Side-chain swaps in a minibinder against N5-carboxyaminoimidazole ribonucleotide mutase

A histidine on a loop, able both to form hydrogen bonds and to lie against aromatic rings, is the most distinctive residue of this site on N5-carboxyaminoimidazole ribonucleotide mutase, an enzyme of purine biosynthesis. Facing it is a three-helix minibinder of 64 residues. All structures and binding effects here are computed estimates, and none has been tested by experiment.

Target sequence: MQAKIGIIMGSDSDLPVMKEAAEILDHFKIEYELTVVSAHRTPKRLNDYAQTAAAKGLKVIIAGAGGAAHLPGMVAAVSNLPVIGVPIKTSKLSGLDSLYSIVQMPPGVPVATVAINGAQNAALLAVQILALNNQDLEQKQQEYRQEMEAKVLKTAAKLEEQGYQNYLERSAKFAD

Starting binder: SMKEQLKVFYEIMKLYTENGDIPELERKIDELEEIYKEDGVDEDFILQFKMVMAEFVKKVRARQ

The two are predicted to dock like this:
């Protein structure tokens, strides 16, 4: 099966964030590549990846980067594919450094940028791009939005019934 | 500083897209590398940056 989306990062330390994009794509049953483009062991890897992505059949690249996060811009300069940049939260500046490094590109080097750690929305945007010419994916997107609305309405009803103290005590996500 | 990194990286990308002066592009690449080192940027990223910048210079030169 031919991958349609590439998910890349500069370090495997970004994987806890970037796996959230992969989980979205798994839900939509979209084939993707998930990999690290580290220069340490493969010094030409980023450039080779960006140059060959379109020929391999990729349609969108999702690039995660933290700190001096110029990886998405460098990929966008080399590849003709749409690049979606995911700024990764950093300890020093909470990802504002990541965000500025990704968005501050001159004309000719566009990077579509999502919120800090916003890997899920990066994947959803990539699905939107694929869905422009794929009616089945467009339908799955509508179903996904309906599922999100239903979850919110269920949560709201539960909180309204229980009150905030009981809700916090009974919800597994606040355990610990 | 992050402000210096952002400014110089933007200038490099602009020189690349506009097929600008190669000696100026090379000076800016060297400048940013030194800024990265002073700011404690990860060595693996700096190496990756240098590899991509070598390709940028080759592409600009080939376009002239």
């Amino acid at each position: 099966m031919q991958a349609k989306i590439g998910i890349i990062m500069g370090s495997d330390s970004d994987l806890p964030v970037m796996k959230e994009a992969a989980e979205i794509l798994d839900h939509f049953k979209i084939e993707y590549e998930l990999t690290v483009v580290s220069a340490h062991r493969t010094p030409k890897r980023l450039n080779d990846y960006a140059q060959t992505a379109a020929a391999k059949g990729l349609k969108v690249i999702i690039a995660g980067a933290g700190g001096a996060a110029h990886l998405p811009g460098m990929v966008a300069a080399v590849s003709n594919l749409p690049v979606i940049g995911v700024p990764i939260k950093t300890s020093k500046l909470s990802g504002l450094d990541s965000l500025y490094s990704i968005v501050q590109m001159p004309p000719g080097v566009p990077v579509a940028t999502v919120a800090i750690n916003g890997a899920q929305n990066a994947a959803l945007l990539a699905v939107q791009i694929l869905a422009l010419n794929n009616q089945d994916l467009e339908q799955k997107q509508q179903e996904y939005r309906q599922e999100m609305e239903a979850k919110v309405l269920k949560t709201a009803a539960k909180l309204e019934e229980q009150g905030y103290q009981n809700y916090l005590e009974r919800s597994a996500k606040f355990a610990d | 500083s992050m402000k210096e990194q952002l400014k110089v990286f933007y200038e490099i990308m602009k020189l690349y897209t506009e097929n600008g002066d190669i000696p100026e592009l090379e000076r800016k690449i060297d400048e940013l590398e030194e800024i990265y080192k002073e700011d404690g940027v990860d060595e693996d990223f700096i190496l990756q940056f240098k590899m991509v910048m070598a390709e940028f210079v080759k592409k600009v030169r080939a376009r002239q």

The histidine is target H70. Every swap is made in the binder, and each variant is built on the running best and compared with it, beginning with the starting binder.

1. Binder F49, on helix 3, only grazes target M74. Is F49→M likely to hurt the interaction? Prediction: Yes, it likely hurts a great deal. The variant has no reliable modelled pose. So slight a contact does not explain so large a loss, though the ring may help support the binder's own helices. The starting binder remains the running best.

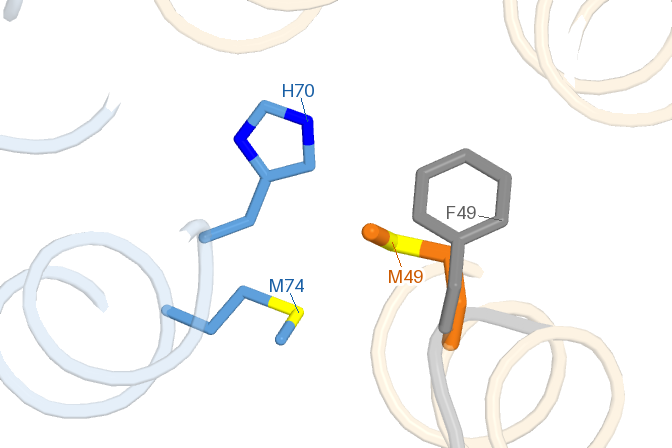
F49→M beside target H70 and M74, with the old side chain in gray, the new one in orange and target residues in blue. Dashes in these pictures mark polar contacts in a single prediction; the text follows the consensus of the predictions, so the two can differ.

2. Binder Y16, on helix 1, rests on target A77, and binder L47, on helix 3, touches target A39. Does Y16→H + L47→W give the target a stronger predicted partner than the running best? Prediction: No, a weaker one is expected. The binder cannot be placed with confidence. Histidine may cover the alanine less well, or tryptophan may be too bulky, but the effects cannot be separated. Neither swap is kept.

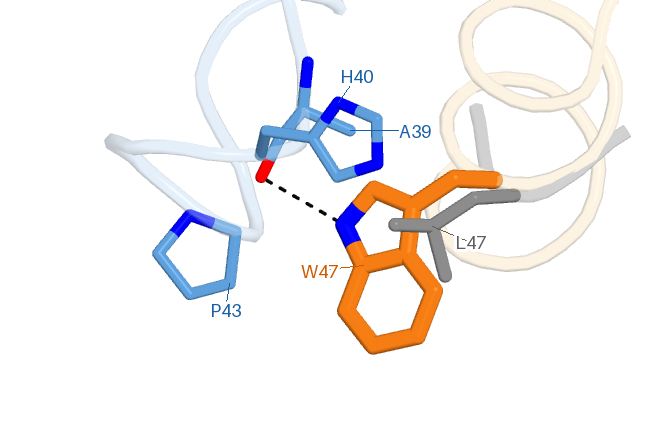
L47→W with target A39, H40 and P43.

3. Binder D44, on helix 3, lies against target H40. Does D44→F do anything to modelled binding at all? Prediction: Yes, it is expected to weaken it. No dependable pose emerges. A small acidic side chain plausibly suits the neighboring histidine better than a large nonpolar ring does, and the aspartate stays.

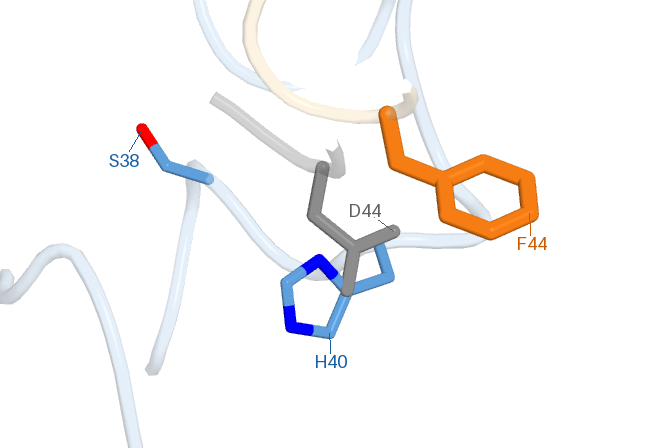
D44→F near target S38 and H40.

4. Binder K59, on helix 3, just brushes target Q51 and V78. Does K59→R bring about stronger predicted binding than that of the running best? Prediction: Yes, much stronger binding is computed. The arginine lies against target V78 and hydrogen-bonds to its backbone, probably helped by its longer reach and its several hydrogen-bond donors. Elsewhere, binder M13 meets target M105, and binder Q48 gains contacts with target T42 and P43, while some packing on target A39 and H70 is lost. K59→R is carried forward.

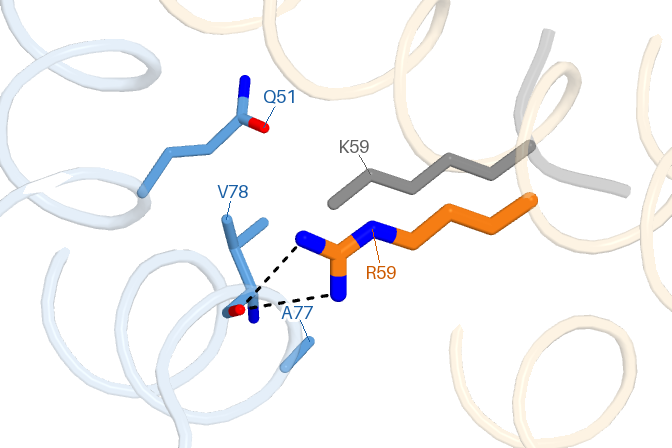
K59→R with target Q51, A77 and V78.

5. Binder M2, at the start of helix 1, touches target D97. Does M2→L leave the predicted affinity intact? Prediction: Yes, modelled affinity is about the same. Leucine keeps that contact, and binder Y36 regains its packing against target H70, with no clear net benefit. The contact apparently does not require methionine. The running best is unchanged.

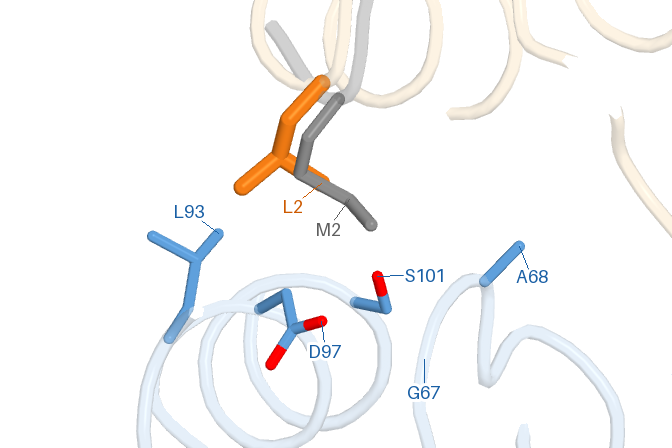
M2→L near target L93, D97 and S101.

6. Binder Q48, on helix 3, hydrogen-bonds to the backbone of target V37, T42 and L46 and sits against target S38, P43 and L46. Is Q48→D likely to hurt the interaction? Prediction: Yes, it likely does severe harm. The complex has no trustworthy pose. A negative charge may be poorly tolerated among backbone carbonyls and nonpolar side chains, where it would have to shed water with little in return. The swap is dropped.

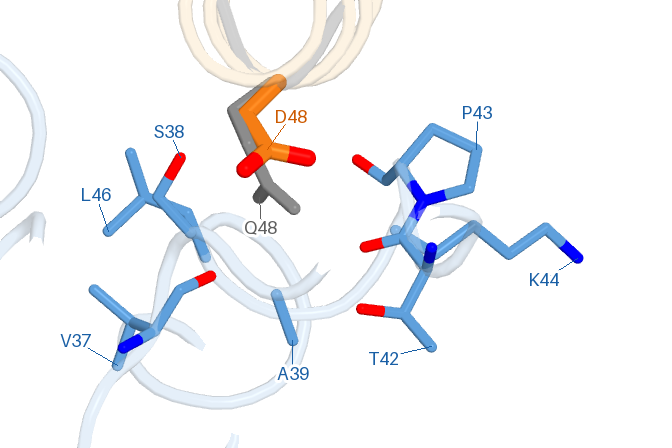
Q48→D, with the variant laid onto the earlier design's pose, among target V37, S38, T42, P43 and L46.

7. Binder Y36, on helix 2, forms a hydrogen bond with target H70. Would Y36→R be expected to give the target a stronger partner? Prediction: No, a far weaker one is predicted. Its position on the target is uncertain. Arginine can also donate hydrogen bonds, so the loss suggests that the shape or neutrality of tyrosine matters beside this histidine. The tyrosine stays.

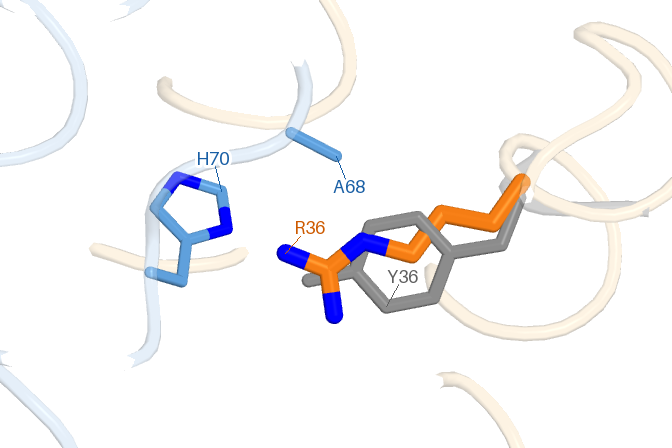
Y36→R, with the variant superimposed on the earlier design's pose, beside target A68 and H70.

8. Binder F9, on helix 1, nestles against target H70, M74 and M105. Does F9→W have any effect on predicted binding? Prediction: Yes, modelled binding weakens sharply. No convincing pose is found. A histidine and two methionines make good surroundings for a phenyl ring, and the larger indole may simply not fit between them. The swap is not kept.

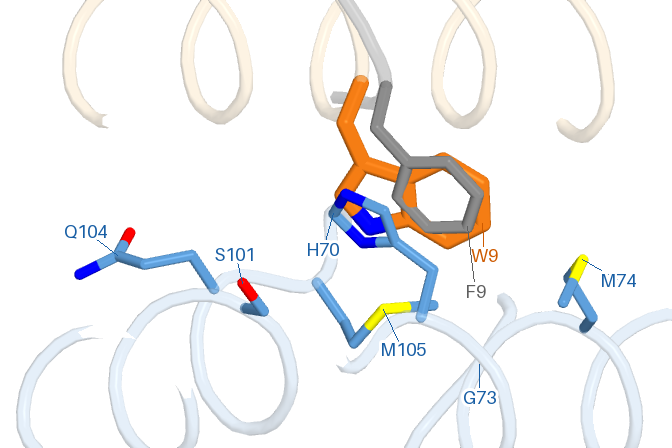
F9→W among target H70, G73, M74 and M105.

9. Next to binder F9 and its contacts with target H70, M74 and M105, binder Y10 covers target Q104, M105 and P106. Does F9→H + Y10→R bring about stronger computed binding? Prediction: No, binding is predicted to weaken greatly. The new contacts cannot be read with confidence. More polar side chains probably serve this methionine and proline surface poorly, although either swap could be responsible. Both are discarded.

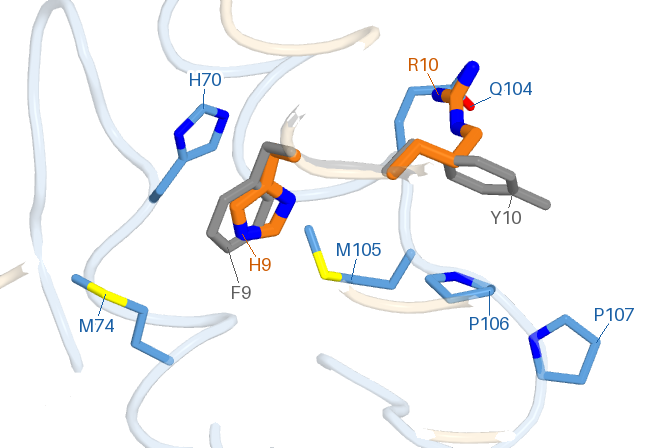
F9→H + Y10→R, with the variant laid onto the earlier design's pose, near target H70, M74, M105 and P106.

10. Binder L6, on helix 1, leans on target Y100 and S101. Does L6→A leave the modelled affinity intact? Prediction: No, predicted affinity drops steeply. Alanine touches target Y100 and Q104 but no longer reaches target S101. Binder F45 gains target A68, while binder M13 loses target M105 and binder F49 loses target M74. A methyl group probably leaves this space underfilled and loosens the packing nearby. The running best stands.

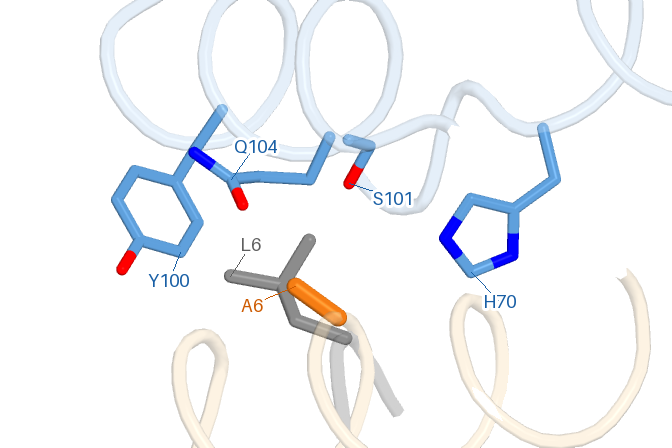
L6→A with target H70, Y100, S101 and Q104.

11. Binder L6 therefore still rests on target Y100 and S101. Is L6→N likely to hurt the interaction? Prediction: No, it is actually expected to help. Asparagine keeps the contact with target S101 and hydrogen-bonds to both that serine and target H70. Binder F9, Y36 and F45 gain packing against target G73, H70 and A68, respectively, though binder D44 loses a hydrogen bond to target H40. The amide is close to leucine in size, so it may fill similar space while also satisfying polar neighbors. L6→N joins K59→R in the running best.

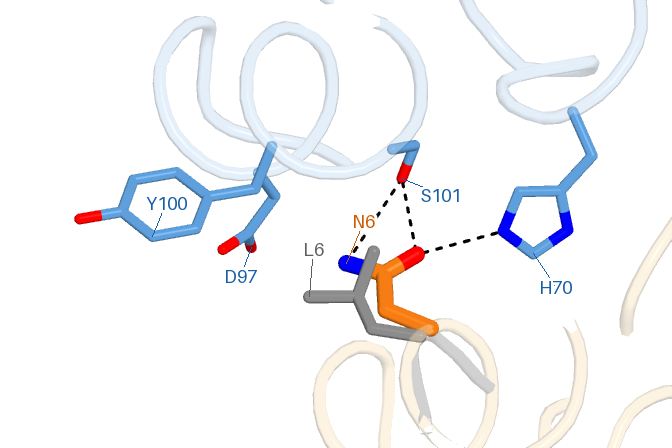
L6→N with target H70, D97, Y100 and S101.

12. Binder F9 now touches target H70, G73, M74 and M105, while binder Q48 bonds to the backbone of target V37 and L46 and lies against target S38 and P43. Does F9→Y + Q48→I make a stronger modelled partner for the target? Prediction: No, a much weaker one is expected. The binder adopts a different pose, in which its Y9 touches target A68 and hydrogen-bonds to target S101. Its I48 lies on target H70, G73 and M74, where the phenylalanine used to be. The added hydroxyl, the new nonpolar side chain or both may disfavor the original arrangement. Neither swap is kept.

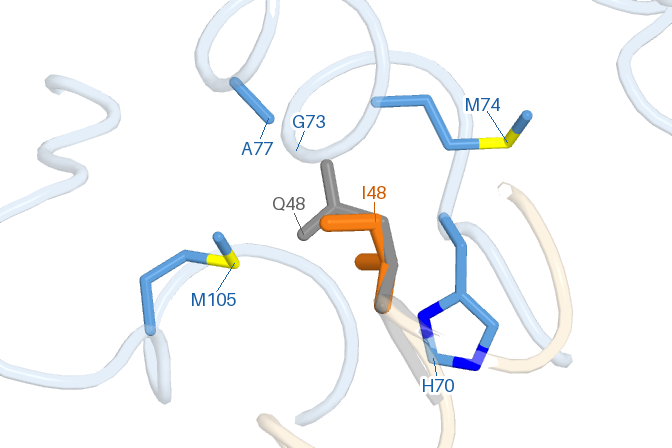
Q48→I, with the old binder laid onto the new pose, beside target H70, G73 and M74.

13. Binder R59 lies along target V78 and hydrogen-bonds to its backbone. Does R59→A change predicted binding at all? Prediction: Yes, it is computed to weaken it greatly. The variant lacks a credible pose. Alanine has neither the reach nor the side-chain donors for that bond, and together with the earlier lysine comparison, this suggests that arginine is an anchor for this end of helix 3. The arginine is retained.

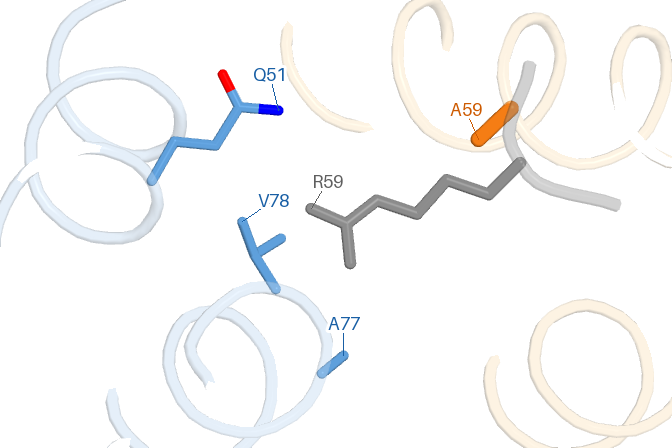
R59→A with target Q51, A77 and V78.

14. Binder N6 hydrogen-bonds to target H70 and S101, and binder L47 now touches target P43. Is N6→A + L47→E expected to bring about stronger binding? Prediction: No, modelled binding is far weaker. No pose can be assigned reliably. Alanine has already fared badly at binder position 6, so losing the amide is a plausible cause, but a charge beside the target's proline could contribute. The running best is unchanged.

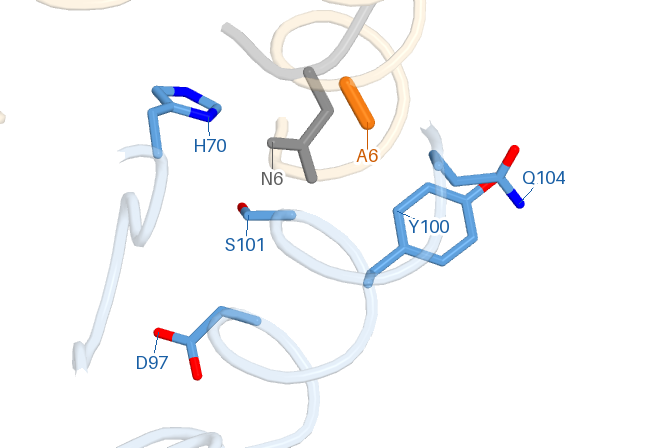
N6→A near target H70, Y100 and S101.

15. On helix 3, binder Q48 bonds to the backbone of target V37 and L46, and binder F56 covers target A77 and V78. Does Q48→T + F56→V leave the predicted affinity as it was? Prediction: No, computed affinity actually increases. Threonine sits against target S38 and L46 without those hydrogen bonds, and valine only skims target A77 and V78. Binder T17 gains a hydrogen bond to the backbone of target P107 and a contact with target V109, and binder F45 meets target H70. Binder M13 and M53 lose some contacts. The swapped residues' own contacts do not explain the gain, but smaller side chains may let the binder settle more favorably elsewhere. Neither swap can take the credit alone, and both are carried forward.

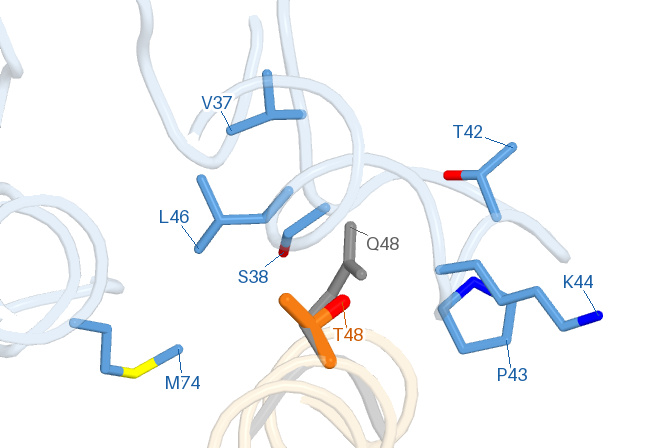
Q48→T among target V37, S38, P43 and L46.

16. Binder F9 still contacts target H70, G73, M74 and M105, and binder Y10 spans target Q104, M105 and P106. Is F9→V + Y10→S likely to hurt the interaction? Prediction: Yes, it likely hurts it badly. The binder's placement becomes uncertain. Removing both rings probably strips away much of the packing surface of helix 1, and both replacements are relatively poor helix formers. Their separate effects are unknown, and neither is kept.

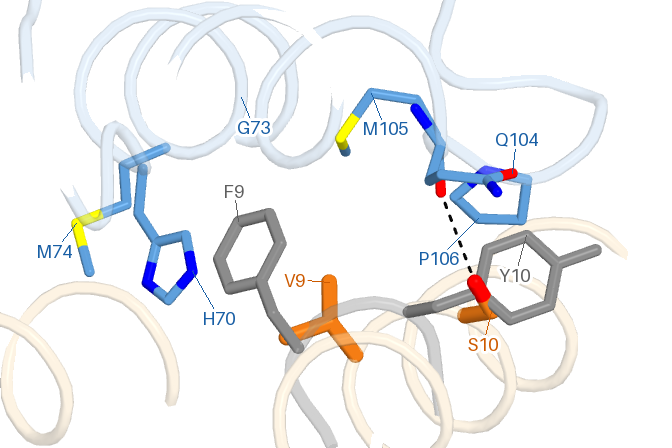
F9→V + Y10→S with target H70, M74, Q104, M105 and P106.

17. Binder E55, on helix 3, touches target Q51 and V78. Does E55→L offer the target a stronger predicted partner? Prediction: No, a weaker one is computed. Leucine keeps both contacts and adds target N47, while binder D44 gains hydrogen bonds to target S38 and the backbone of target A39. However, binder T17, T48 and V52 lose touch with target V109, S38 and N47, respectively. These mixed changes give no clear explanation, though glutamate may suit the partly polar surroundings better. The glutamate stays.

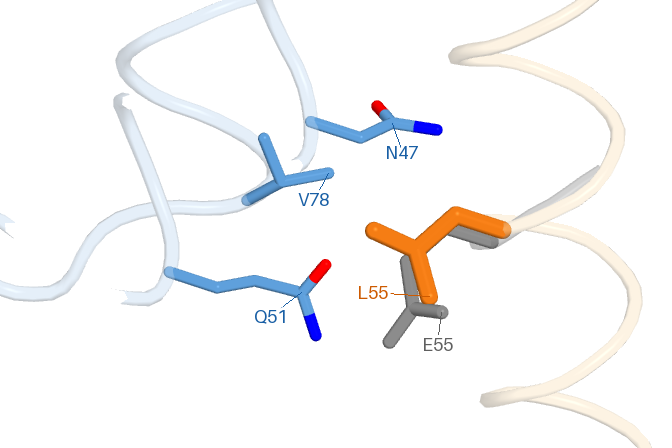
E55→L beside target N47, Q51 and V78.

18. Binder T48 rests against target S38 and L46. Does T48→K do anything to computed binding? Prediction: Yes, it is predicted to weaken it. Lysine keeps those contacts, adds target A39 and hydrogen-bonds to the backbone of target G10 and V37. Meanwhile, binder D44 loses its bond to the backbone of target H40, and binder M2 and V52 part from target A69 and N47, respectively. Accommodating a long, charged side chain may cost more than the new bonds return. The threonine is retained.

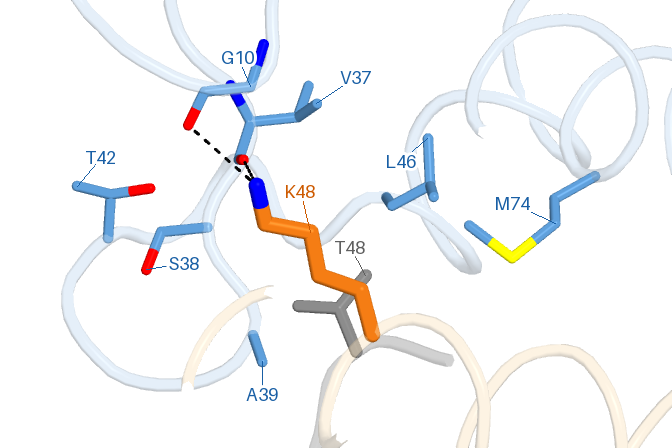
T48→K among target G10, V37, S38, A39 and L46.

19. Binder M2 now touches target A69, L93 and D97. Does M2→K bring about stronger modelled binding than that of the running best? Prediction: No, predicted binding roughly matches it. Lysine contacts only target D97. Attraction between their charges may offset the lost packing, or this end of the helix may simply contribute little, which would also fit the leucine result. The swap is not adopted.

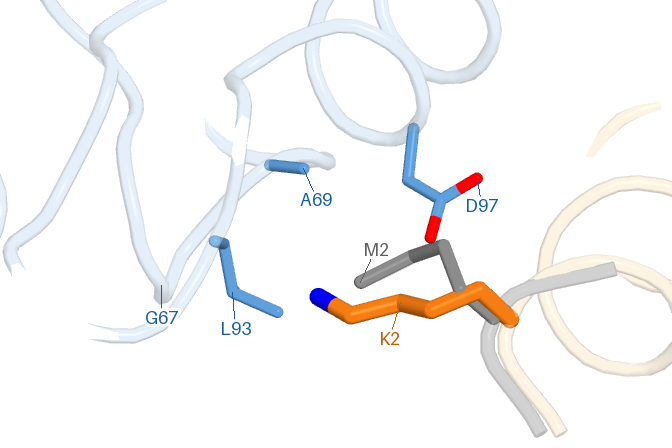
M2→K near target A69, L93 and D97.

The best design overall is variant 15, which carries L6→N + Q48→T + F56→V + K59→R relative to the starting binder. It is predicted to bind far better than the starting binder, and its interface is modelled with confidence.

Final binder: SMKEQNKVFYEIMKLYTENGDIPELERKIDELEEIYKEDGVDEDFILTFKMVMAEVVKRVRARQ

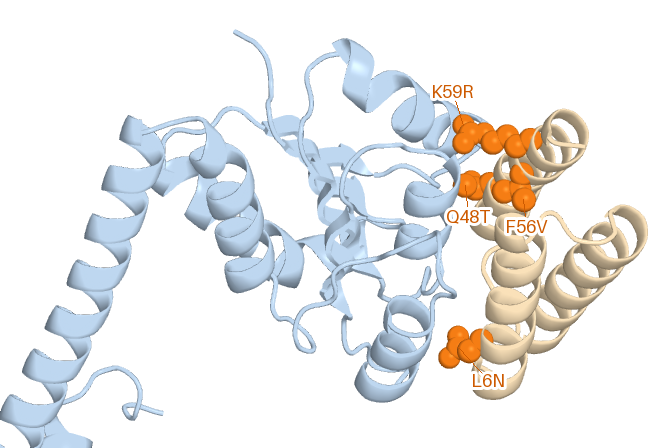
The whole final complex, with the target in pale blue, the binder in pale orange and the side chains that differ from the start as orange spheres.

The predictions favor a binder that surrounds target H70 with aromatic rings and neutral hydrogen-bonding groups. That means phenylalanine at binder position 9, where it also meets target M74 and M105, tyrosine at position 36, and asparagine at position 6, beside target S101. On helix 3 they favor arginine at position 59 to reach the backbone of target V78, aspartate at 44 beside target H40, phenylalanine at 49 beside target M74, and glutamate over leucine at 55. Threonine at binder position 48 and valine at 56 are favored as a pair. Binder Y10, Y16 and L47 appear worth keeping, though they are changed only alongside other swaps, while position 2 accepts methionine, leucine or lysine.

The predictions disfavor alanine at binder positions 6 and 59, tryptophan at 9, arginine at 36, phenylalanine at 44, methionine at 49, and a charge of either sign at 48. Across this site, they appear to reward side chains whose size and polarity suit their surroundings more than those that merely add contacts.